The starting design is an 88-residue helical minibinder set against small ribosomal subunit protein uS7 from Treponema pallidum subsp. pallidum. All structures and outcomes here are computed, and none has been measured in an experiment.

Target sequence: MGRKRRVSRRVPPPDARYNSVVLAKFICRMMLAGKKATAVGIMYDCLERIQQRTGEEPLPVFTKALENVKPAVEVKSRRVGGSTYQVPMEIRETRREALGMRWIIGAARRRSGRGMSERLAAEILDAYHSTGTAFKRKEDTHRMAEANKAFSHYRW

Starting binder sequence: GFSKYGEQMAEVFKNAKGEDPEDVAKKFKKILKAFKKKLKEAAEAAGDDEEDLDRINNYKKIYKNFAKGVKKIVKKLKKLEAKEAKHQ

Computed backbone of the complex, before any changes:
Amino acid sequence: MGRKRRVSRRVPPPDARYNSVVLAKFICRMMLAGKKATAVGIMYDCLERIQQRTGEEPLPVFTKALENVKPAVEVKSRRVGGSTYQVPMEIRETRREALGMRWIIGAARRRSGRGMSERLAAEILDAYHSTGTAFKRKEDTHRMAEANKAFSHYRW
Amino acid sequence: GFSKYGEQMAEVFKNAKGEDPEDVAKKFKKILKAFKKKLKEAAEAAGDDEEDLDRINNYKKIYKNFAKGVKKIVKKLKKLEAKEAKHQ
């Protein structure tokens, strides 16, 4: 009967091992079918693999990887005078975090490899080094927004 | 990724002044055709993955915006060419 899920729906308590709210949010997003203990085990296993590979403290590695994947701008629909336009718009921090976490988790799940801990560690390390599928999605989002910006002055 | 098509579009646009409007239209059309083909391939590869489909649908909206812009740019270039021909 520990801490209830509904107590921390938007901001969960910090994780038990690293005392990190961001890590706790990531574990919650990774959880499938309410299996939090499984997600916790996967994440801590992942962080151990990261430390073994890098020799660095894994929480800072994870934090930098996430920051590298967070998009700053995206193209969004906007209605003006009955017409709909696609314009580049800055993304608020809560959505930046959500997208970054979603992209890392999704990319890890689509990787080939053995278990989720291994696939997640590989994706996080790629993002930490400014590469990998999640990071490339961030780059693609930014480049498309920049290209779309060039057209905004000549909206046709 | 998809961003290369946007970058190619922007580059054609930057170099469009003084060019034959028909040549500019051909360059844009080639890029848009490749972009549309890539979107179709990505949608087929995504299957029923909701996150991939949402991303692809967002880029389809961007594709439509580019296509609208190209029509207007080419029309504007043709008007400028016609004005120059009258004043020669």

The binder meets the target with helices 1 and 3. At one end, its acidic D49 and D52 form salt bridges with target arginines. In the middle, its S3 and Y59 hydrogen-bond to target D140 and, with I62 and F66, surround target M144. At the other end, its F13 and I73 lie against an aromatic patch formed by target F151, Y154 and W156. This design is the initial baseline, and any candidate that beats the baseline replaces it.

What happens with D to W at position 49, in a binder loop?

Prediction: Computed binding goes down sharply. Binder D49 forms a salt bridge with target R110, and with tryptophan there the binder has no reliable placement. The likely cost is the lost negative charge, though the added bulk may also matter.

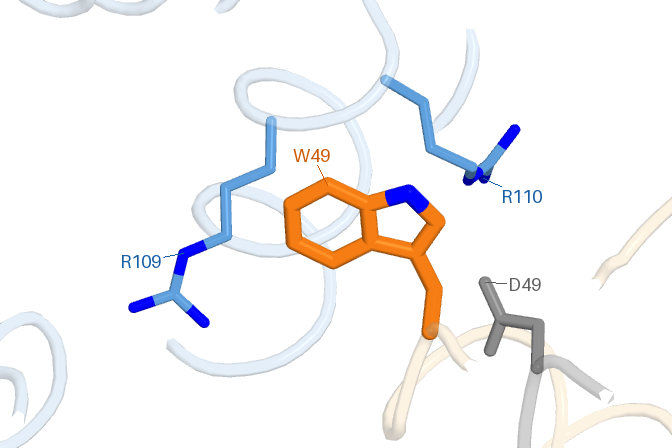
D to W at position 49 is shown near target R109 and R110, with the old side chain gray, the new one orange and target residues blue. Here and below, any dashes link polar atoms that lie close in one sampled model; the text goes by what most predictions agree on, which may be fewer bonds.

How does a candidate fare with S to H at position 3, F to V at position 13 and I to Y at position 73?

Prediction: It underperforms in silico by a wide margin, and its binding mode is uncertain. In the baseline, binder S3 hydrogen-bonds to target D140, while F13 and I73 both touch target F151 and W156. The edits alter two regions at once, so none can be blamed alone.

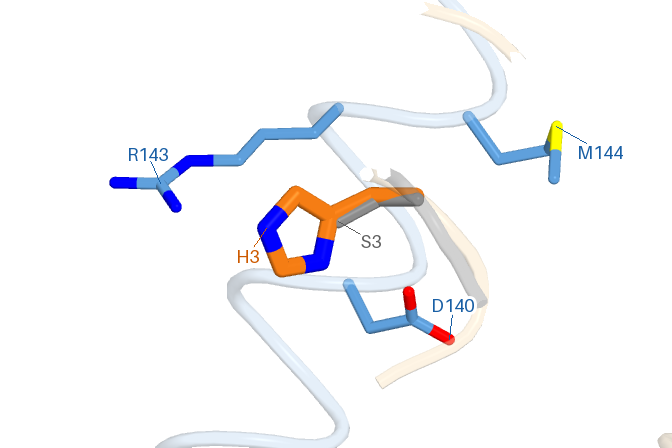
S to H at position 3 is shown with target D140, R143 and M144.

What follows from V to S at position 70 and I to M at position 73, both in helix 3?

Prediction: The candidate comes out ahead, and both edits enter the baseline. Binder V70 has no lasting contact with the target, and S70 only grazes target F151. Binder M73 keeps the contact with target W156 but gives up F151, while binder K14 gains one with target Y154. Flexible methionine may let the aromatic patch settle differently, but the two edits are not tested apart.

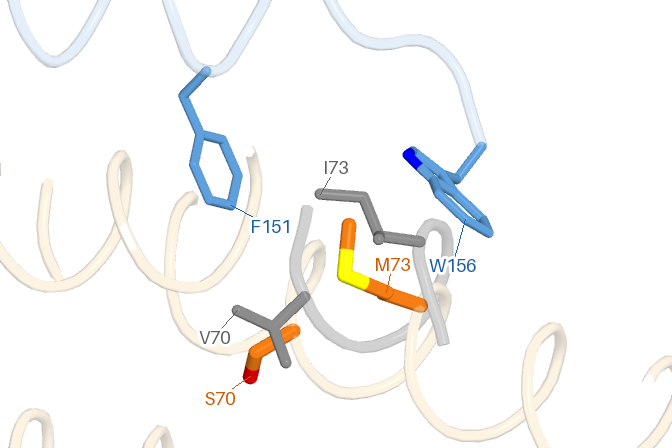
I to M at position 73 and V to S at position 70 appear beside target F151 and W156.

What does F to K at position 2, at the start of helix 1, do?

Prediction: Predicted affinity decreases steeply. Binder F2 makes a backbone hydrogen bond to target D140, and the lysine variant cannot be placed with confidence. Lysine could offer the same backbone, so this contact does not explain the result.

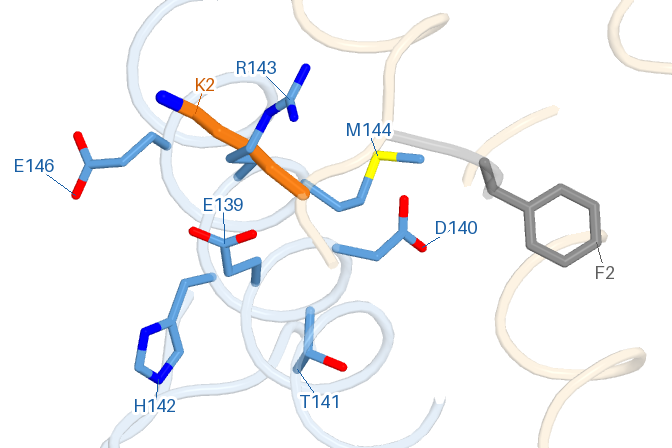
F to K at position 2 is overlaid on the earlier design's pose, near target residues including D140, R143 and M144.

How does the design respond to E to K at position 7, in helix 1?

Prediction: It falls far behind the baseline. Binder E7 lies against target R143 and forms a salt bridge with it, whereas K7 merely brushes target A147. Reversing the charge probably turns attraction into repulsion. New contacts from binder E51 to target W103 and R137 do not make up the difference.

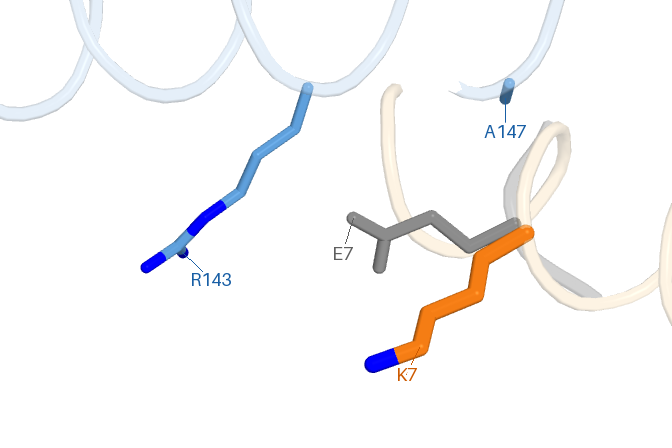
E to K at position 7 is shown with target R143 and A147.

What is the effect of L to E at position 80, late in helix 3?

Prediction: Computed binding goes down a long way. Binder L80 makes only glancing contact with target W156, yet with glutamate no dependable complex emerges. So light a contact does not account for the loss, though a charge may be unwelcome beside the aromatic patch.

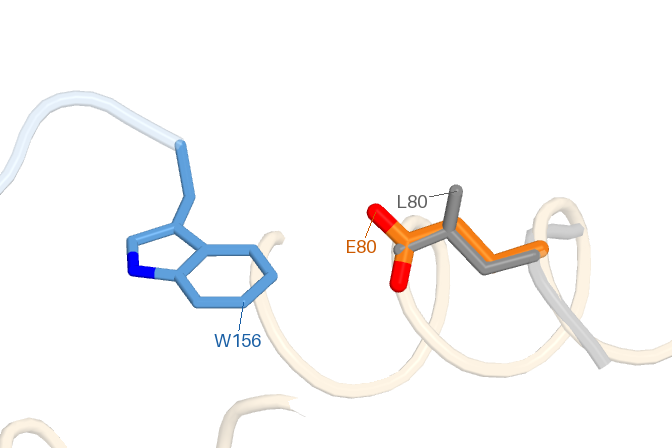
L to E at position 80 is superimposed on the earlier design's pose, beside target W156.

Where does F to R at position 13, in helix 1, leave the design?

Prediction: It underperforms heavily in silico. Binder F13 rests against target F151 and Y154, and the arginine variant finds no convincing fit. A long, charged side chain is probably costly to bury among these rings.

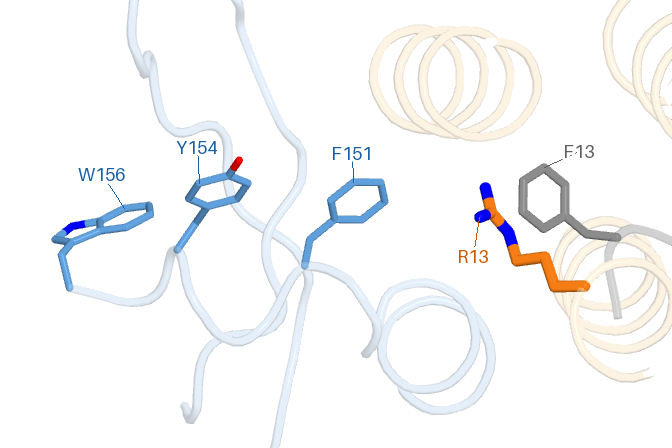
F to R at position 13 is shown with target F151, Y154 and W156.

What happens with F to L at position 13?

Prediction: Predicted affinity increases, and the edit is carried forward. Binder L13 keeps the contacts with target F151 and Y154, and adds both packing and a backbone hydrogen bond with W156. Nearby, binder K14 gains a backbone hydrogen bond to target Y154, binder A16 meets target W156, and binder F28 meets target F151, although binder E51 loses a hydrogen bond to target W103. Leucine is hydrophobic but smaller than phenylalanine, which plausibly lets the target's tail draw closer.

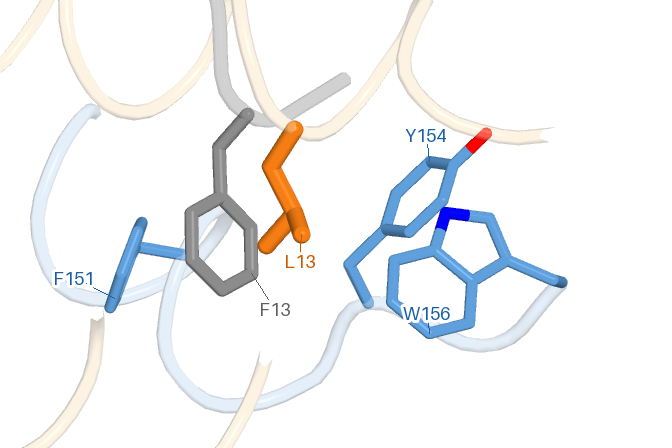
F to L at position 13 is shown with target F151, Y154 and W156.

How do F to Y at position 28, E to D at position 51 and R to P at position 55 fare together?

Prediction: The candidate comes out behind. In helix 2, binder Y28 still touches target F151. In helix 3, binder D51 stays against target R102 but lacks the salt bridges E51 makes to R102 and R137, and binder P55 hardly reaches R137. Proline has no backbone amide hydrogen and may distort the helix, but its share of the loss is not isolated.

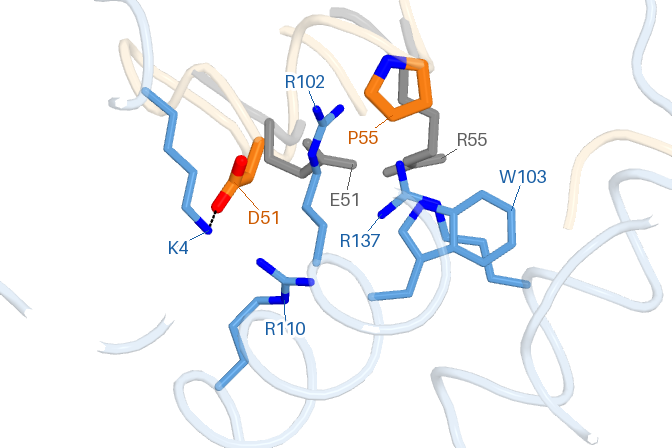
E to D at position 51 and R to P at position 55 appear with target residues including R102, W103, R110 and R137.

What comes of R to W at position 55 with G to Y at position 69, both in helix 3?

Prediction: Computed binding is about unchanged, and the baseline stays. Binder W55 lies against target R137 without the like-charge pairing of R55, and Y69 packs against target F151, which glycine only skims. However, binder Y59 loses its hydrogen bond to target D140, so gains and losses may cancel.

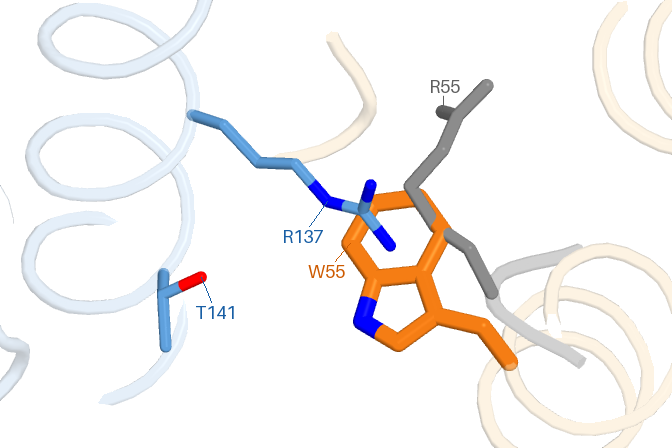
R to W at position 55 is shown with target R137 and T141.

What does F to R at position 66, midway along helix 3, do?

Prediction: Predicted affinity decreases greatly. Binder F66 spans target M144 and F151, and with arginine the model cannot settle on a bound position. The edit likely removes central hydrophobic packing and puts a charge where water cannot easily reach it.

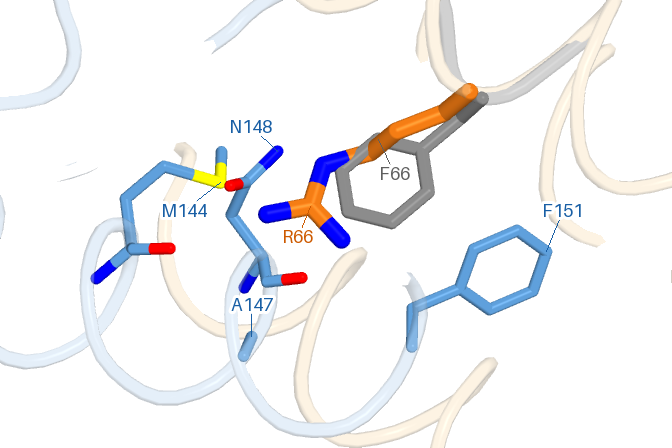
F to R at position 66 is overlaid on the earlier design's pose, with target M144, A147, N148 and F151.

How does a candidate with E to R at position 7, A to L at position 16 and D to T at position 52 compare?

Prediction: It comes out far behind, with no trustworthy bound structure. In the baseline, binder E7 and D52 pair with target R143 and R110 respectively, and A16, in a binder loop, touches target W156. Losing two acids is a plausible cause, consistent with lysine at position 7, but the three effects cannot be separated.

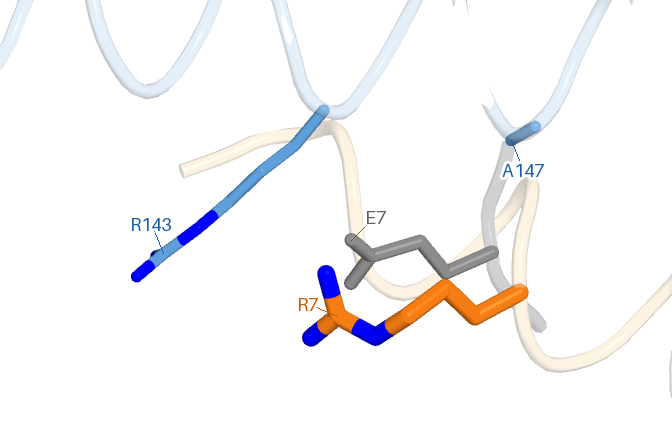
E to R at position 7 is shown with target R143 and A147.

What is the effect of S to D at position 3?

Prediction: Computed binding goes down drastically, and the binder's placement becomes uncertain. Binder S3 nestles against target D140, R143 and M144, hydrogen-bonding to D140 through both backbone and side chain. A charged aspartate side chain cannot donate that bond and probably repels D140.

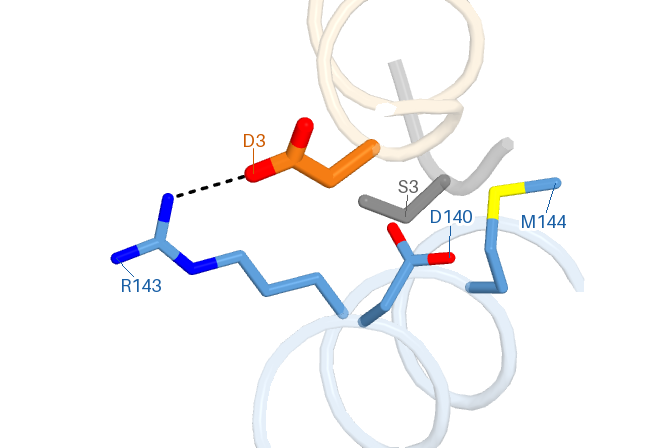
S to D at position 3 is shown with target D140, R143 and M144.

What follows from S to L at position 3, D to Q at position 52 and Y to A at position 59?

Prediction: The candidate underperforms severely in silico. Binder L3 keeps serine's packing but not its hydrogen bonds to target D140. Binder Q52 scarcely meets target R110, and A59 loses tyrosine's hold on target D140 and M144. Backbone hydrogen bonds from binder F2, L13 and K14 also vanish. Binder D54 and N65 gain contacts with target R102 and N148 respectively, apparently too little to replace the polar network.

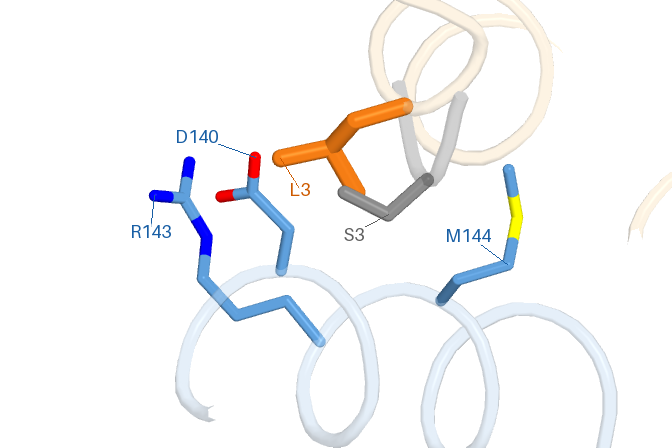
S to L at position 3 is shown with target D140, R143 and M144.

How do L to S at position 13, E to D at position 51 and D to E at position 54 fare together?

Prediction: The candidate outperforms the baseline in silico, and all three edits are kept. Binder S13 packs less widely than leucine, but retains target F151 and the backbone hydrogen bond to W156. It also hydrogen-bonds to the backbone of target Y154, while binder K14 loses its bond to that residue. Binder A10 now touches target A150 and F151, and binder F66 reaches target N148.

In helix 3, binder E54 forms a salt bridge with target R102 that the shorter D54 does not make in the baseline. Binder D51 keeps the bridges to target R102 and R137, so aspartate itself need not break them. Both the new hydroxyl and the longer acid may help, but no single edit can be credited.

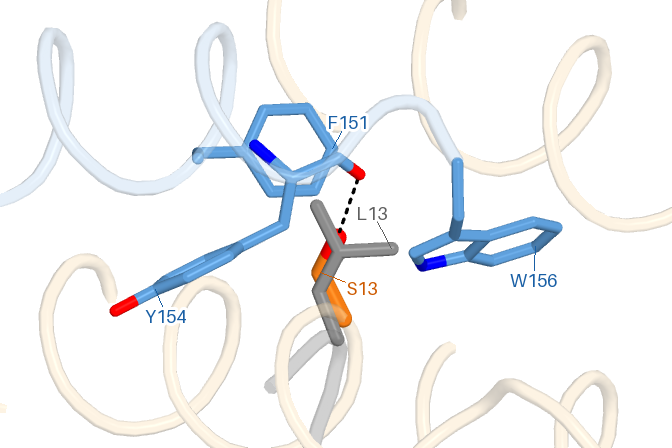
L to S at position 13 is shown with target F151, Y154 and W156.

What happens with S to R at position 3 and K to I at position 14, both in helix 1?

Prediction: Predicted affinity decreases sharply, and no well-defined complex forms in the model. In the baseline, binder S3 bonds to target D140 and K14 leans on target Y154. Arginine could in principle pair with D140, but it may be too large for the site and too near target R143. The isoleucine may contribute as well.

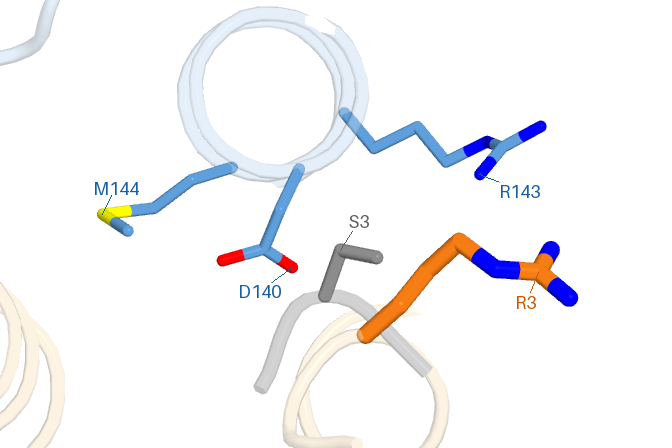
S to R at position 3 is shown with target D140, R143 and M144.

How does the design respond to S to K at position 13?

Prediction: Computed binding goes down, so serine stays. Binder K13 packs against target A150 and F151 and hydrogen-bonds to the backbones of A150 and R155, in place of serine's bonds to Y154 and W156. Binder K72 picks up target Y154, but binder A10 and K14 lose their packing. The longer side chain seems to rearrange the fit at its neighbors' expense.

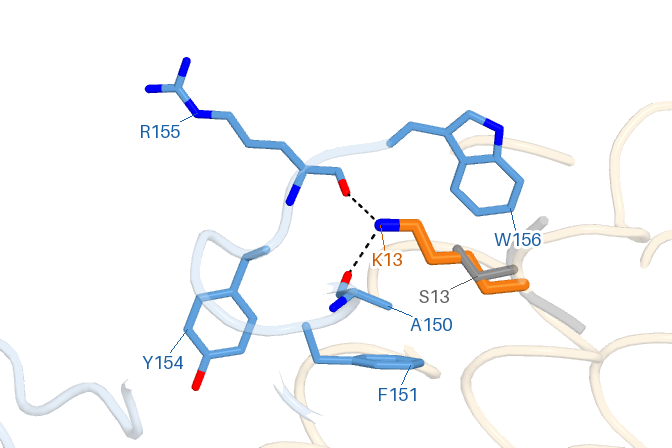
S to K at position 13 is shown with target A150, F151, Y154, R155 and W156.

The best design overall differs from the start by F to S at position 13, E to D at position 51, D to E at position 54, V to S at position 70 and I to M at position 73. It comes out far ahead of the start in the prediction, with a confidently modelled interface.

Final binder sequence: GFSKYGEQMAEVSKNAKGEDPEDVAKKFKKILKAFKKKLKEAAEAAGDDEDDLERINNYKKIYKNFAKGSKKMVKKLKKLEAKEAKHQ

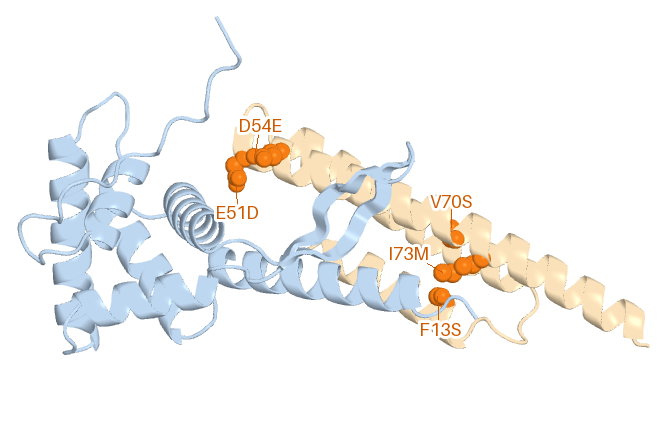
The whole final complex is shown with the target pale blue, the binder pale orange and the side chains that differ from the start as orange spheres.

Against this target, the predictions favor acidic side chains facing the arginines: binder E7 for target R143, D49 and D52 for target R110, and acids at binder positions 51 and 54 for target R102. In the center they favor a small hydrogen-bond donor, serine, at binder position 3, joined at target D140 by binder Y59, and a hydrophobic ring at position 66 across target M144 and F151. Every candidate that replaces S3 falls far behind, though only aspartate is tested alone.

At the target's aromatic tail, the predictions favor a modest side chain at binder position 13, either leucine or, with its accompanying edits, serine. Methionine at position 73, tested together with serine at 70, supplies nonpolar contact with target W156, and binder F2 and L80 are worth keeping although their contacts do not show why. The predictions weigh against removing the acids, placing positive charges at binder positions 2, 7, 13 or 66, and placing negative charges at positions 3 or 80.